Designing a nanobody against Floccifex acylphosphatase

Target, acylphosphatase from Floccifex: MFPFKKKKQEQIILNPEDKRFCFHFYGKVQGVGFRFVCSQYALQYHLTGWVCNEKDGSVILQIQGCVDKIQQLIQQLHKDTYIRIESYDFKEIPVVKESGFVAKY

Starting nanobody, numbered sequentially along its chain: QVQLVESGGGLVQAGGSLRLSCAASGFTISNYIMRWYRQAPGKEREWVAAIIPFGGSTYYADSVKGRFTISRDNAKNTVYLQMNSLKPEDTAVYYCNVIIRKGSPYLDDYWGQGTQVTVSA

The predicted pose of the binder on its target:
């Protein structure tokens, strides 16, 4: 009787060129599908991180991966019909080991 | 204090080119969305172009796509609007705009005084 093979646990491996940014968006950014759009494009672009509504009506996005794909996600937010980004700031922050993108509430 | 000063407007024939400048002071343009608007006589102010801080991506109103280019020189703290293939319908006062959050829940909306562009047939 052969022993059952165990699934190898997937190792989270950071691409050495990956970067992480924290964005803080202001404008008509809550109640307009912002977190949904972030989640859809993060999945499509293989980006990790999270997005969260803030009590002051703003949205924080932490996003990690290929910088060109992060730029494309930001472009999609600006092109969206219902999202209106009036201002934002951003900074680069240290990369972390993570495997998905989460909309926080 | 935040200040925006537009320049470079003038009279130009249809098909011509013009470059507008927006000199900014009191803030660093590379940290903010910089926008151009225009207002023709008897019409509402309309958005023309934007350049965003992350990656410097640019966006245009459909009426100017392919003819206008927004750019910035961060060292000079100046935003530009290169206008090519100008049409009489581009005649307007052109305004530079920035929206800044100054330590409160409120966003502050800043405009320059504008620069006149007149395109003759």
């Amino acid at each position: 009787m052969f022993p059952f093979k165990k699934k190898k646990q997937e190792q989270i491996i950071l691409n050495p060129e990956d970067k992480r940014f924290c964005f803080h968006f202001y404008g008509k950014v809550q109640g307009v599908g912002f977190r949904f759009v972030c989640s859809q494009y993060a999945l499509q672009y293989h980006l990790t991180g999270w997005v969260c509504n803030e009590k002051d009506g703003s949205v924080i996005l932490q996003i990690q991966g290929c910088v060109d794909k992060i730029q494309q996600l930001i472009q999609q937010l600006h092109k969206d019909t219902y999202i209106r980004i009036e201002s934002y700031d951003f900074k680069e922050i240290p990369v972390v080991k993570e495997s998905g993108f989460v909309a926080k509430y | 204090q935040v200040q925006l000063v537009e320049s470079g407007g003038g009279l130009v024939q249809a098909g011509g080119s013009l470059r507008l400048s927006c000199a900014a002071s009191g803030f660093t343009i590379s940290n903010y969305i910089m926008r151009w608007y225009r207002q023709a006589p008897g019409k509402e102010r309309e958005w023309v172009a934007a350049i965003i801080p992350f990656g410097g991506s640019t966006y245009y109103a459909d009426s100017v796509k392919g003819r206008f280019t927004i750019s910035r020189d961060n060292a000079k703290n100046t935003v530009y609007l290169q206008m090519n293939s100008l049409k009489p319908e581009d005649t307007a006062v052109y305004y530079c705009n920035v929206i800044i959050r100054k330590g409160s829940p409120y966003l502050d909306d800043y405009w320059g005084q504008g620069t006149q562009v007149t395109v003759s047939a």

The structures and all effects on binding described here are a computer model's estimates, presumably reasonable but not measured.

1. Q: What do the nanobody replacements Phe54Tyr and Tyr59Leu do? In CDR2, Phe54 nestles among target Phe21, Phe23, Ile70, Gln71, Ile74, Tyr88 and Phe90, while Tyr59 lies against target Gln75 and His78. A: Predicted binding is far weaker than for the parent, here the starting design, and the mutant cannot be placed reliably. Burying a hydroxyl in a largely hydrophobic pocket may be costly, though Tyr59Leu could also contribute.

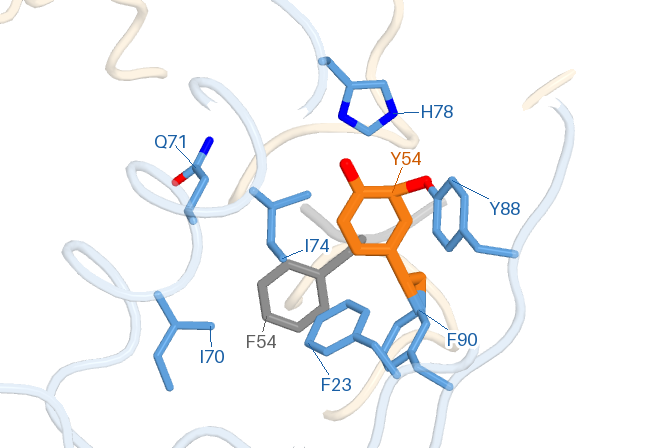
Phe54Tyr, with the old side chain in gray, the new in orange, and target residues including Phe23, Ile74 and Tyr88 in blue. Each close-up shows one of several predicted models, with close polar atoms joined by dashes; some don't hold up in repeat predictions, and the text doesn't count them.

2. Q: How do Phe54Asn and Tyr59His fare at the same nanobody positions, which touch that pocket and the target helix? A: This mutant is a much poorer predicted binder, with no dependable binding geometry. Small, polar asparagine probably fills the pocket badly, but its effect cannot be separated from the histidine's.

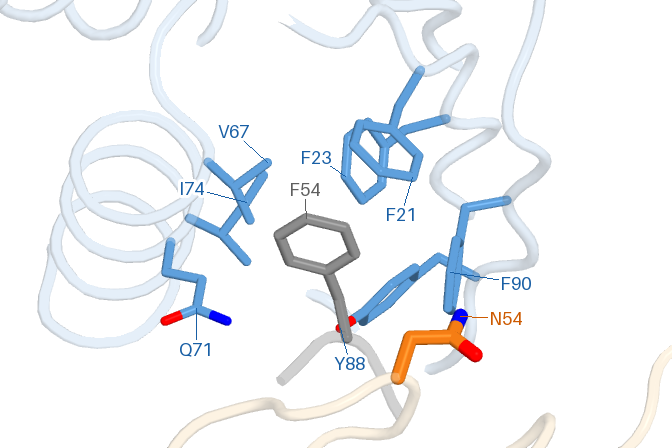
Phe54Asn, overlaid on the parent's pose, near target Phe21, Phe23 and Phe90.

3. Q: What about Phe54Leu, Gly55Ala and Leu107Ile? Beside the nanobody's pocket-filling Phe54, Gly55 grazes target Gln71, and in CDR3, Leu107 rests on target Tyr26 and Glu86. A: The modelled interface deteriorates sharply, leaving the contacts uncertain. The pocket may need a flat aromatic ring as well as hydrophobicity, although any of the three replacements could be responsible.

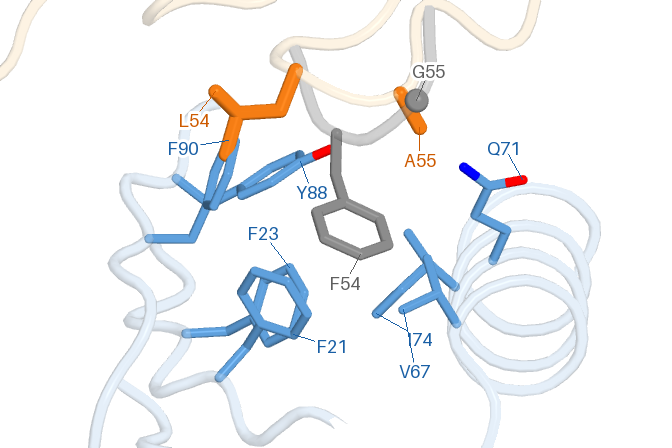
Phe54Leu and Gly55Ala, overlaid on the parent's pose, near target Phe23, Val67 and Gln71.

4. Q: What follows from Arg35Lys and Tyr59Arg? Arg35 in CDR1 hydrogen-bonds to the backbone of target Ile85 and Glu86, and nanobody Tyr59 meets target Gln75 and His78. A: The pair is expected to hurt, and no clear pose emerges. Lysine keeps the charge but may not reproduce arginine's hydrogen bonds, while position 59 loses its ring.

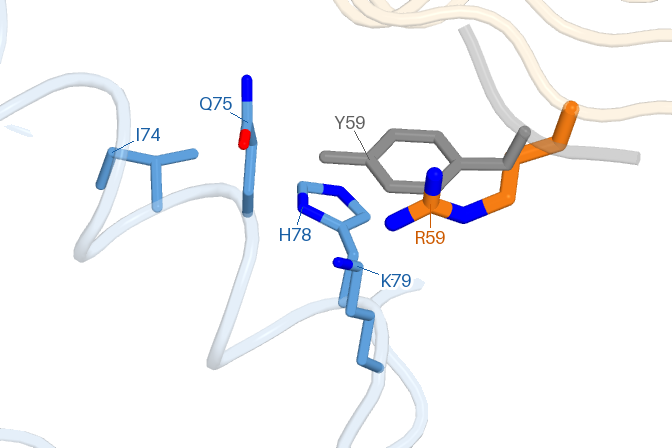
Tyr59Arg beside target Gln75, His78 and Lys79.

5. Q: What happens with Ile52Pro and Ile99Pro? Ile52 in CDR2 touches target His78 and Tyr88; Ile99 in CDR3 touches target Glu86 and makes a backbone hydrogen bond to Ser87. A: Predicted binding is much weaker, with no trustworthy placement. Proline restricts the backbone and lacks an amide hydrogen, so either loop may be distorted.

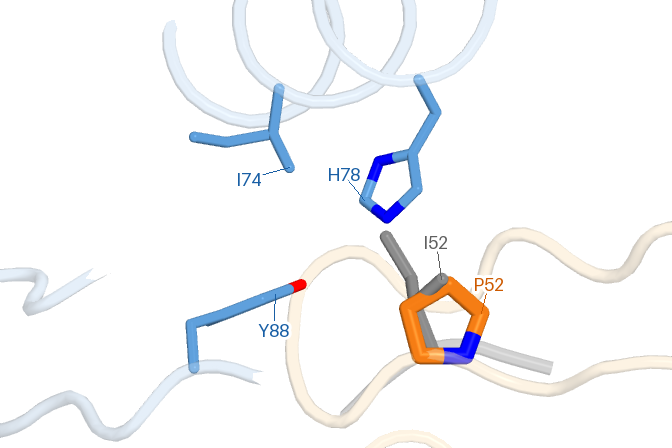
Ile52Pro beside target Ile74, His78 and Tyr88.

6. Q: How does the nanobody respond to Ile33Phe and Ile52Leu? Ile33 in CDR1 contacts target Ile85 and Tyr88, and nanobody Ile52 contacts target His78 and Tyr88. A: It becomes a far poorer predicted binder, and its position is unresolved. Both replacements remove a beta-branched side chain and may crowd target Tyr88.

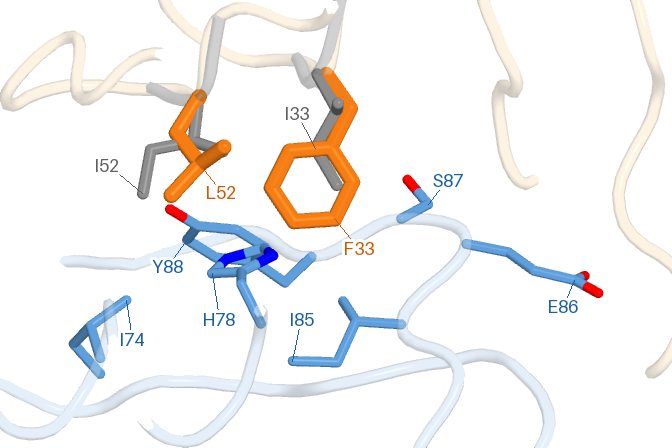
Ile33Phe and Ile52Leu, overlaid on the parent's pose, near target His78, Ile85 and Tyr88.

7. Q: What does Ile52Val do alone, shortening the nanobody side chain that meets target His78 and Tyr88? A: The modelled interface improves greatly, and this mutant becomes the parent. Val52 touches the same target residues, so the contacts do not explain the gain. A smaller side chain that keeps its beta branch may simply fit with less strain.

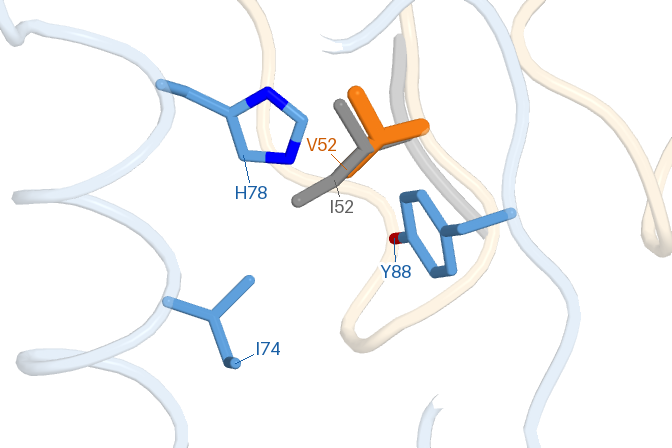
Ile52Val beside target Ile74, His78 and Tyr88.

8. Q: What comes of Ser104Gly and Asp108Thr in CDR3? Ser104 hydrogen-bonds to target Asp56, while nanobody Asp108 has no consistent target partner. A: They are expected to help, and both are carried forward. Neither new residue keeps a lasting contact with the target, so any benefit is presumably indirect, perhaps through loop shape or reduced negative charge.

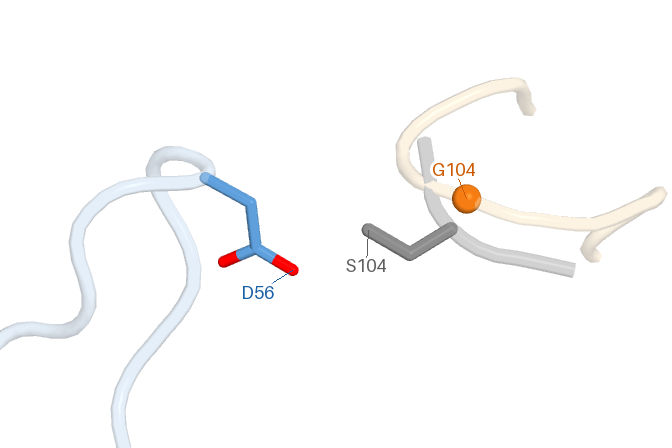
Ser104Gly with target Asp56.

9. Q: What about Ile33Leu and Arg35Gly, at CDR1 positions that face target Tyr88 and the backbone of Ile85 and Glu86? A: Predicted binding is far weaker than the parent's, and no convincing complex forms. Glycine cannot supply arginine's side-chain hydrogen bonds, a likely cost, and leucine may also fit poorly.

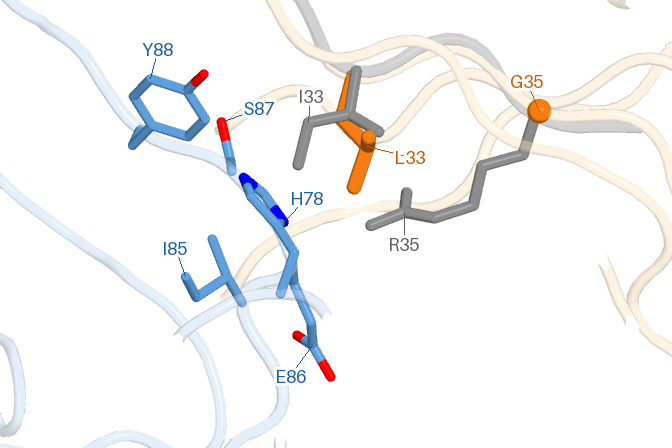
Ile33Leu and Arg35Gly, overlaid on the parent's pose, near target Ile85, Glu86 and Tyr88.

10. Q: How do Ser57Phe, Tyr59Phe and Arg101Tyr fare? In the parent, Ser57 hydrogen-bonds to target Gln71 and Gln75, and Tyr59 touches target Gln75, His78 and Lys79. Its Arg101 lies against and hydrogen-bonds to target Tyr26, and forms a salt bridge with Asp89. A: The modelled interface deteriorates. Phe57 rests on both target glutamines, Phe59 keeps only His78, and Tyr101 only leans on Tyr26. This packing probably fails to repay the lost hydrogen bonds and salt bridge.

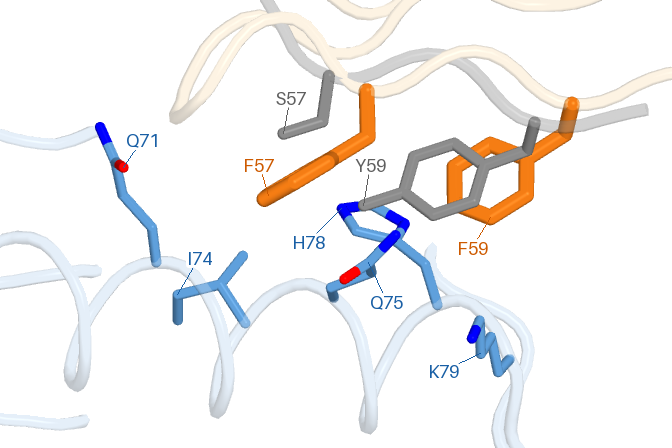
Tyr59Phe and Ser57Phe beside target Gln71, Gln75 and His78.

11. Q: What is the effect of Pro53Tyr alone, where the CDR2 proline sits against target Tyr88 and Phe90? A: It is expected to hurt badly. The mutant has no reliable pose from which to read a cause, but proline may help shape the loop that presents nanobody Phe54.

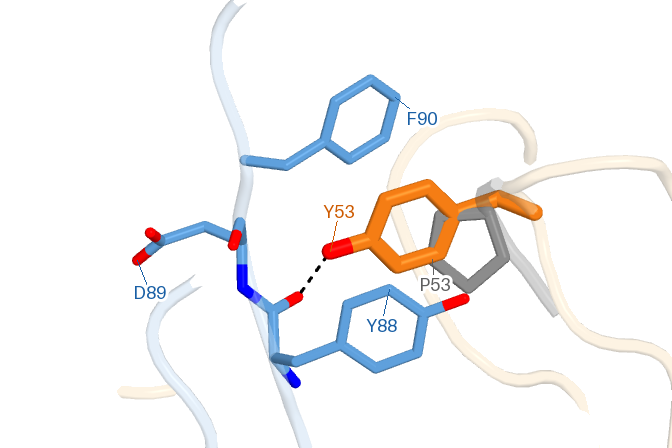
Pro53Tyr beside target Tyr88, Asp89 and Phe90.

12. Q: What do Tyr32His, Val52Thr and Gly55Leu do together? In the parent, Tyr32 brushes target Ser87, Val52 contacts target His78, and Gly55 just reaches target Gln71. A: The mutant is a better predicted binder and becomes the parent. Thr52 touches and hydrogen-bonds to target Tyr88, Leu55 covers target Val67 and Gln71, and His32 makes no persistent contact. A hydroxyl on a valine-sized side chain and extra hydrophobic contact with the helix are both plausible gains, though neither is isolated.

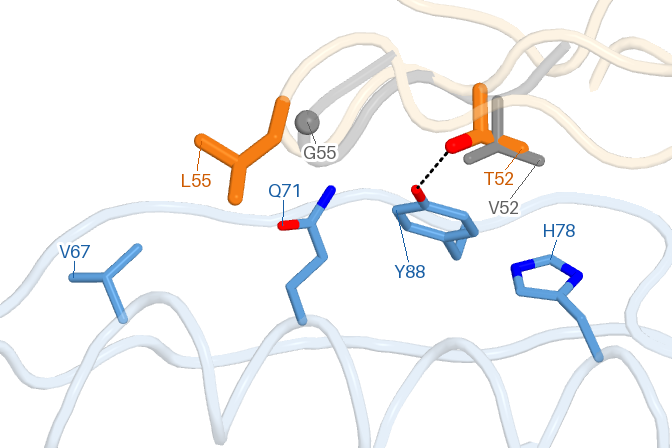
Val52Thr and Gly55Leu with target Val67, Gln71, His78 and Tyr88.

13. Q: What happens with Thr52Gln, Tyr59Val and Gly104Met? In the parent, Thr52 hydrogen-bonds to target Tyr88, Tyr59 lies on target Gln75 and His78, and Gly104 has no regular partner. A: Predicted binding is weaker. Gln52 hydrogen-bonds to target His78 and Tyr88, Met104 touches target Asp56, and nanobody Thr58 gains a backbone hydrogen bond to target Gln75. However, Val59 hardly reaches the helix and nanobody Phe54 loses target Ile74, suggesting that lost packing outweighs the added contacts.

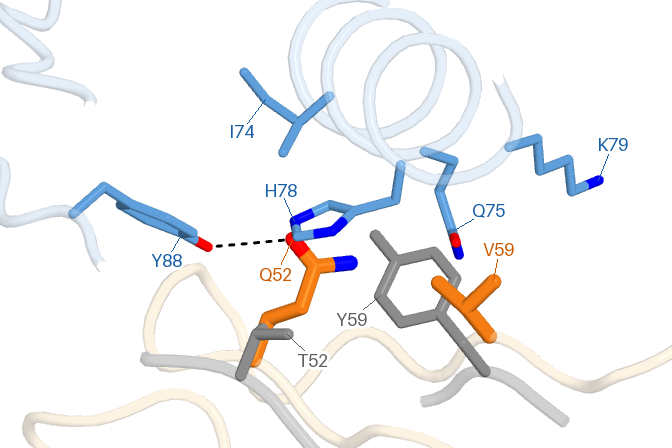
Thr52Gln and Tyr59Val near target Gln75, His78 and Tyr88.

14. Q: What follows from Ile99Met, Arg101Phe and Leu107Phe in CDR3? Ile99 touches target Glu86, Arg101 touches target Tyr26 and pairs with Asp89, and Leu107 spans target Tyr26 and Glu86. A: The modelled interface deteriorates severely, and the nanobody's placement becomes doubtful. Phenylalanine cannot form the salt bridge, and the new shapes may suit this partly charged surface poorly.

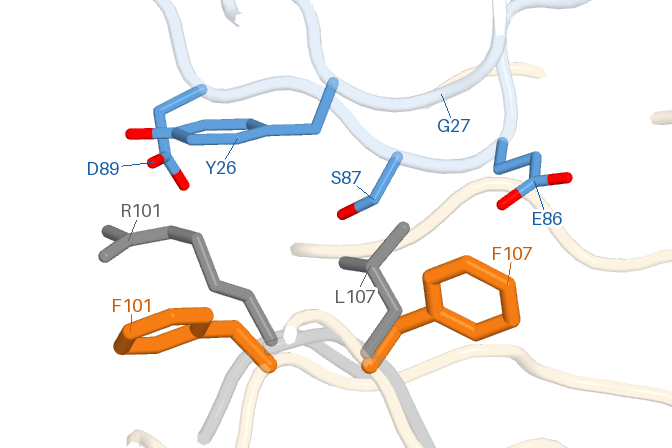
Leu107Phe and Arg101Phe, overlaid on the parent's pose, near target Tyr26, Glu86 and Asp89.

15. Q: How about Tyr59Gln and Ile99Gly, replacing nanobody side chains that meet the target at Gln75 and His78, and at Glu86, respectively? A: The result is a much poorer predicted binder without a settled pose. Both replacements probably give up packing, and glycine may also loosen CDR3.

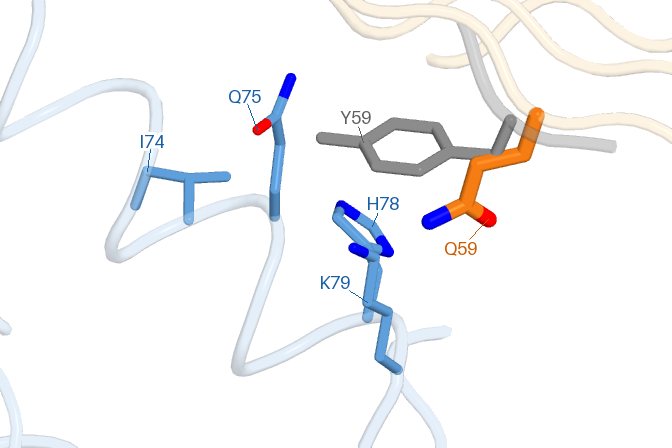
Tyr59Gln beside target Gln75, His78 and Lys79.

16. Q: What does Ile33Tyr do by itself, at the CDR1 contact with target Tyr88? A: Predicted binding is far weaker, and the new contacts cannot be established. Together with the mutants carrying phenylalanine or leucine here, this suggests a site suited to isoleucine's compact, beta-branched shape.

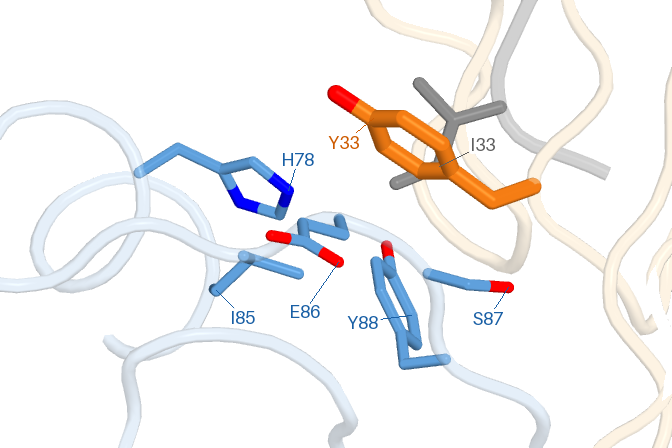
Ile33Tyr near target His78, Ile85 and Tyr88.

17. Q: And Ile99Leu alone, at the CDR3 contact with target Glu86? A: This replacement is expected to hurt greatly, leaving no credible pose. The two side chains have the same size and similar hydrophobicity, so the position of the branch probably matters, either for packing or for the backbone's shape.

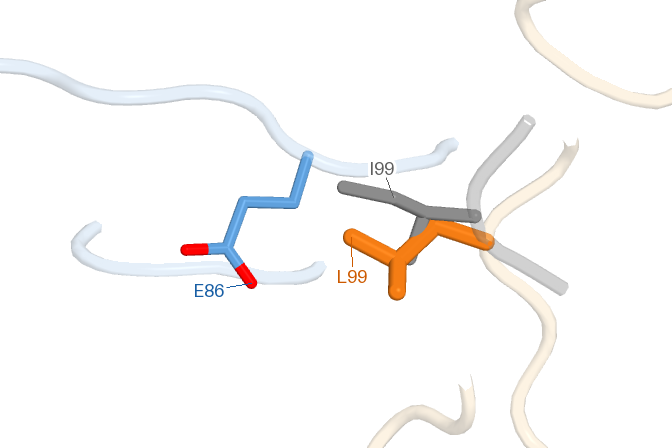
Ile99Leu with target Glu86.

18. Q: What comes of Pro53Phe, Pro105Gly and Leu107Arg? In the parent, Pro53 touches target Tyr88 and Phe90, Pro105 touches target Asp56, and Leu107 touches target Tyr26 and Glu86. A: The mutant is a poorer predicted binder. Phe53 keeps proline's partners and adds a backbone hydrogen bond to target Tyr88, so an aromatic ring can be accommodated here. Nanobody Arg107 and Arg101 both form salt bridges with target Glu86, and Arg101 hydrogen-bonds to target Ser87 but leaves Asp89. Gly105 loses target Asp56, and nanobody Leu55 loses target Val67. These losses, perhaps with looser loops, seem to outweigh the gains.

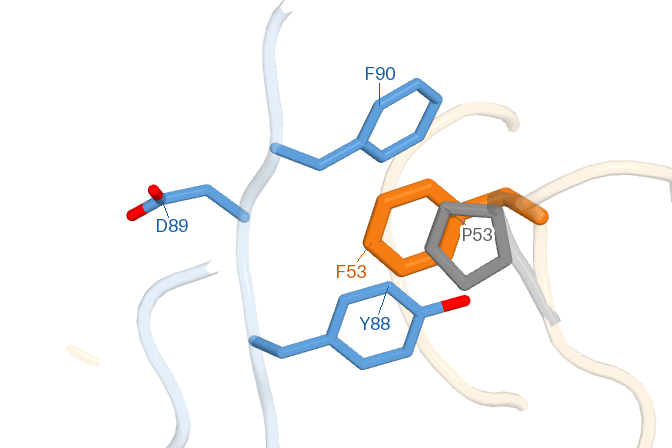
Pro53Phe beside target Tyr88, Asp89 and Phe90.

The best design overall is mutant 12, a far better predicted binder than the start, with a confidently modelled interface. It carries Tyr32His, Ile52Thr (by way of valine), Gly55Leu, Ser104Gly and Asp108Thr.

Final sequence: QVQLVESGGGLVQAGGSLRLSCAASGFTISNHIMRWYRQAPGKEREWVAAITPFLGSTYYADSVKGRFTISRDNAKNTVYLQMNSLKPEDTAVYYCNVIIRKGGPYLTDYWGQGTQVTVSA

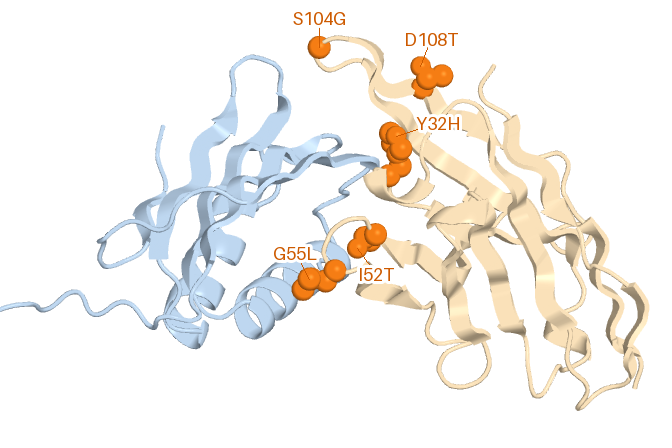
The final complex, with the target in pale blue, the nanobody in pale orange, and side chains that differ from the start as orange spheres.

Against this target, the predictions favor a nanobody with Phe54 in the hydrophobic pocket between helix and strands, flanked by Pro53. Position 52 does best with a small, beta-branched residue: valine gives the only gain traced to a single replacement, and threonine adds a hydrogen bond to target Tyr88. Along the target helix, the favored design sets hydrophobic Leu55 against Val67, polar Ser57 against Gln71, and aromatic Tyr59 against Gln75 and His78.

Along the target's strands, the predictions favor keeping the nanobody's beta-branched Ile33 and Ile99, Arg35 for hydrogen bonds to the target backbone, Arg101 for target Tyr26 and Asp89, and Leu107 for packing. They argue most directly against tyrosine at nanobody positions 33 and 53 and leucine at 99. Less directly, because those replacements come in groups, they argue against altering Phe54 or Tyr59, removing either arginine, or trading close packing for extra polar contacts.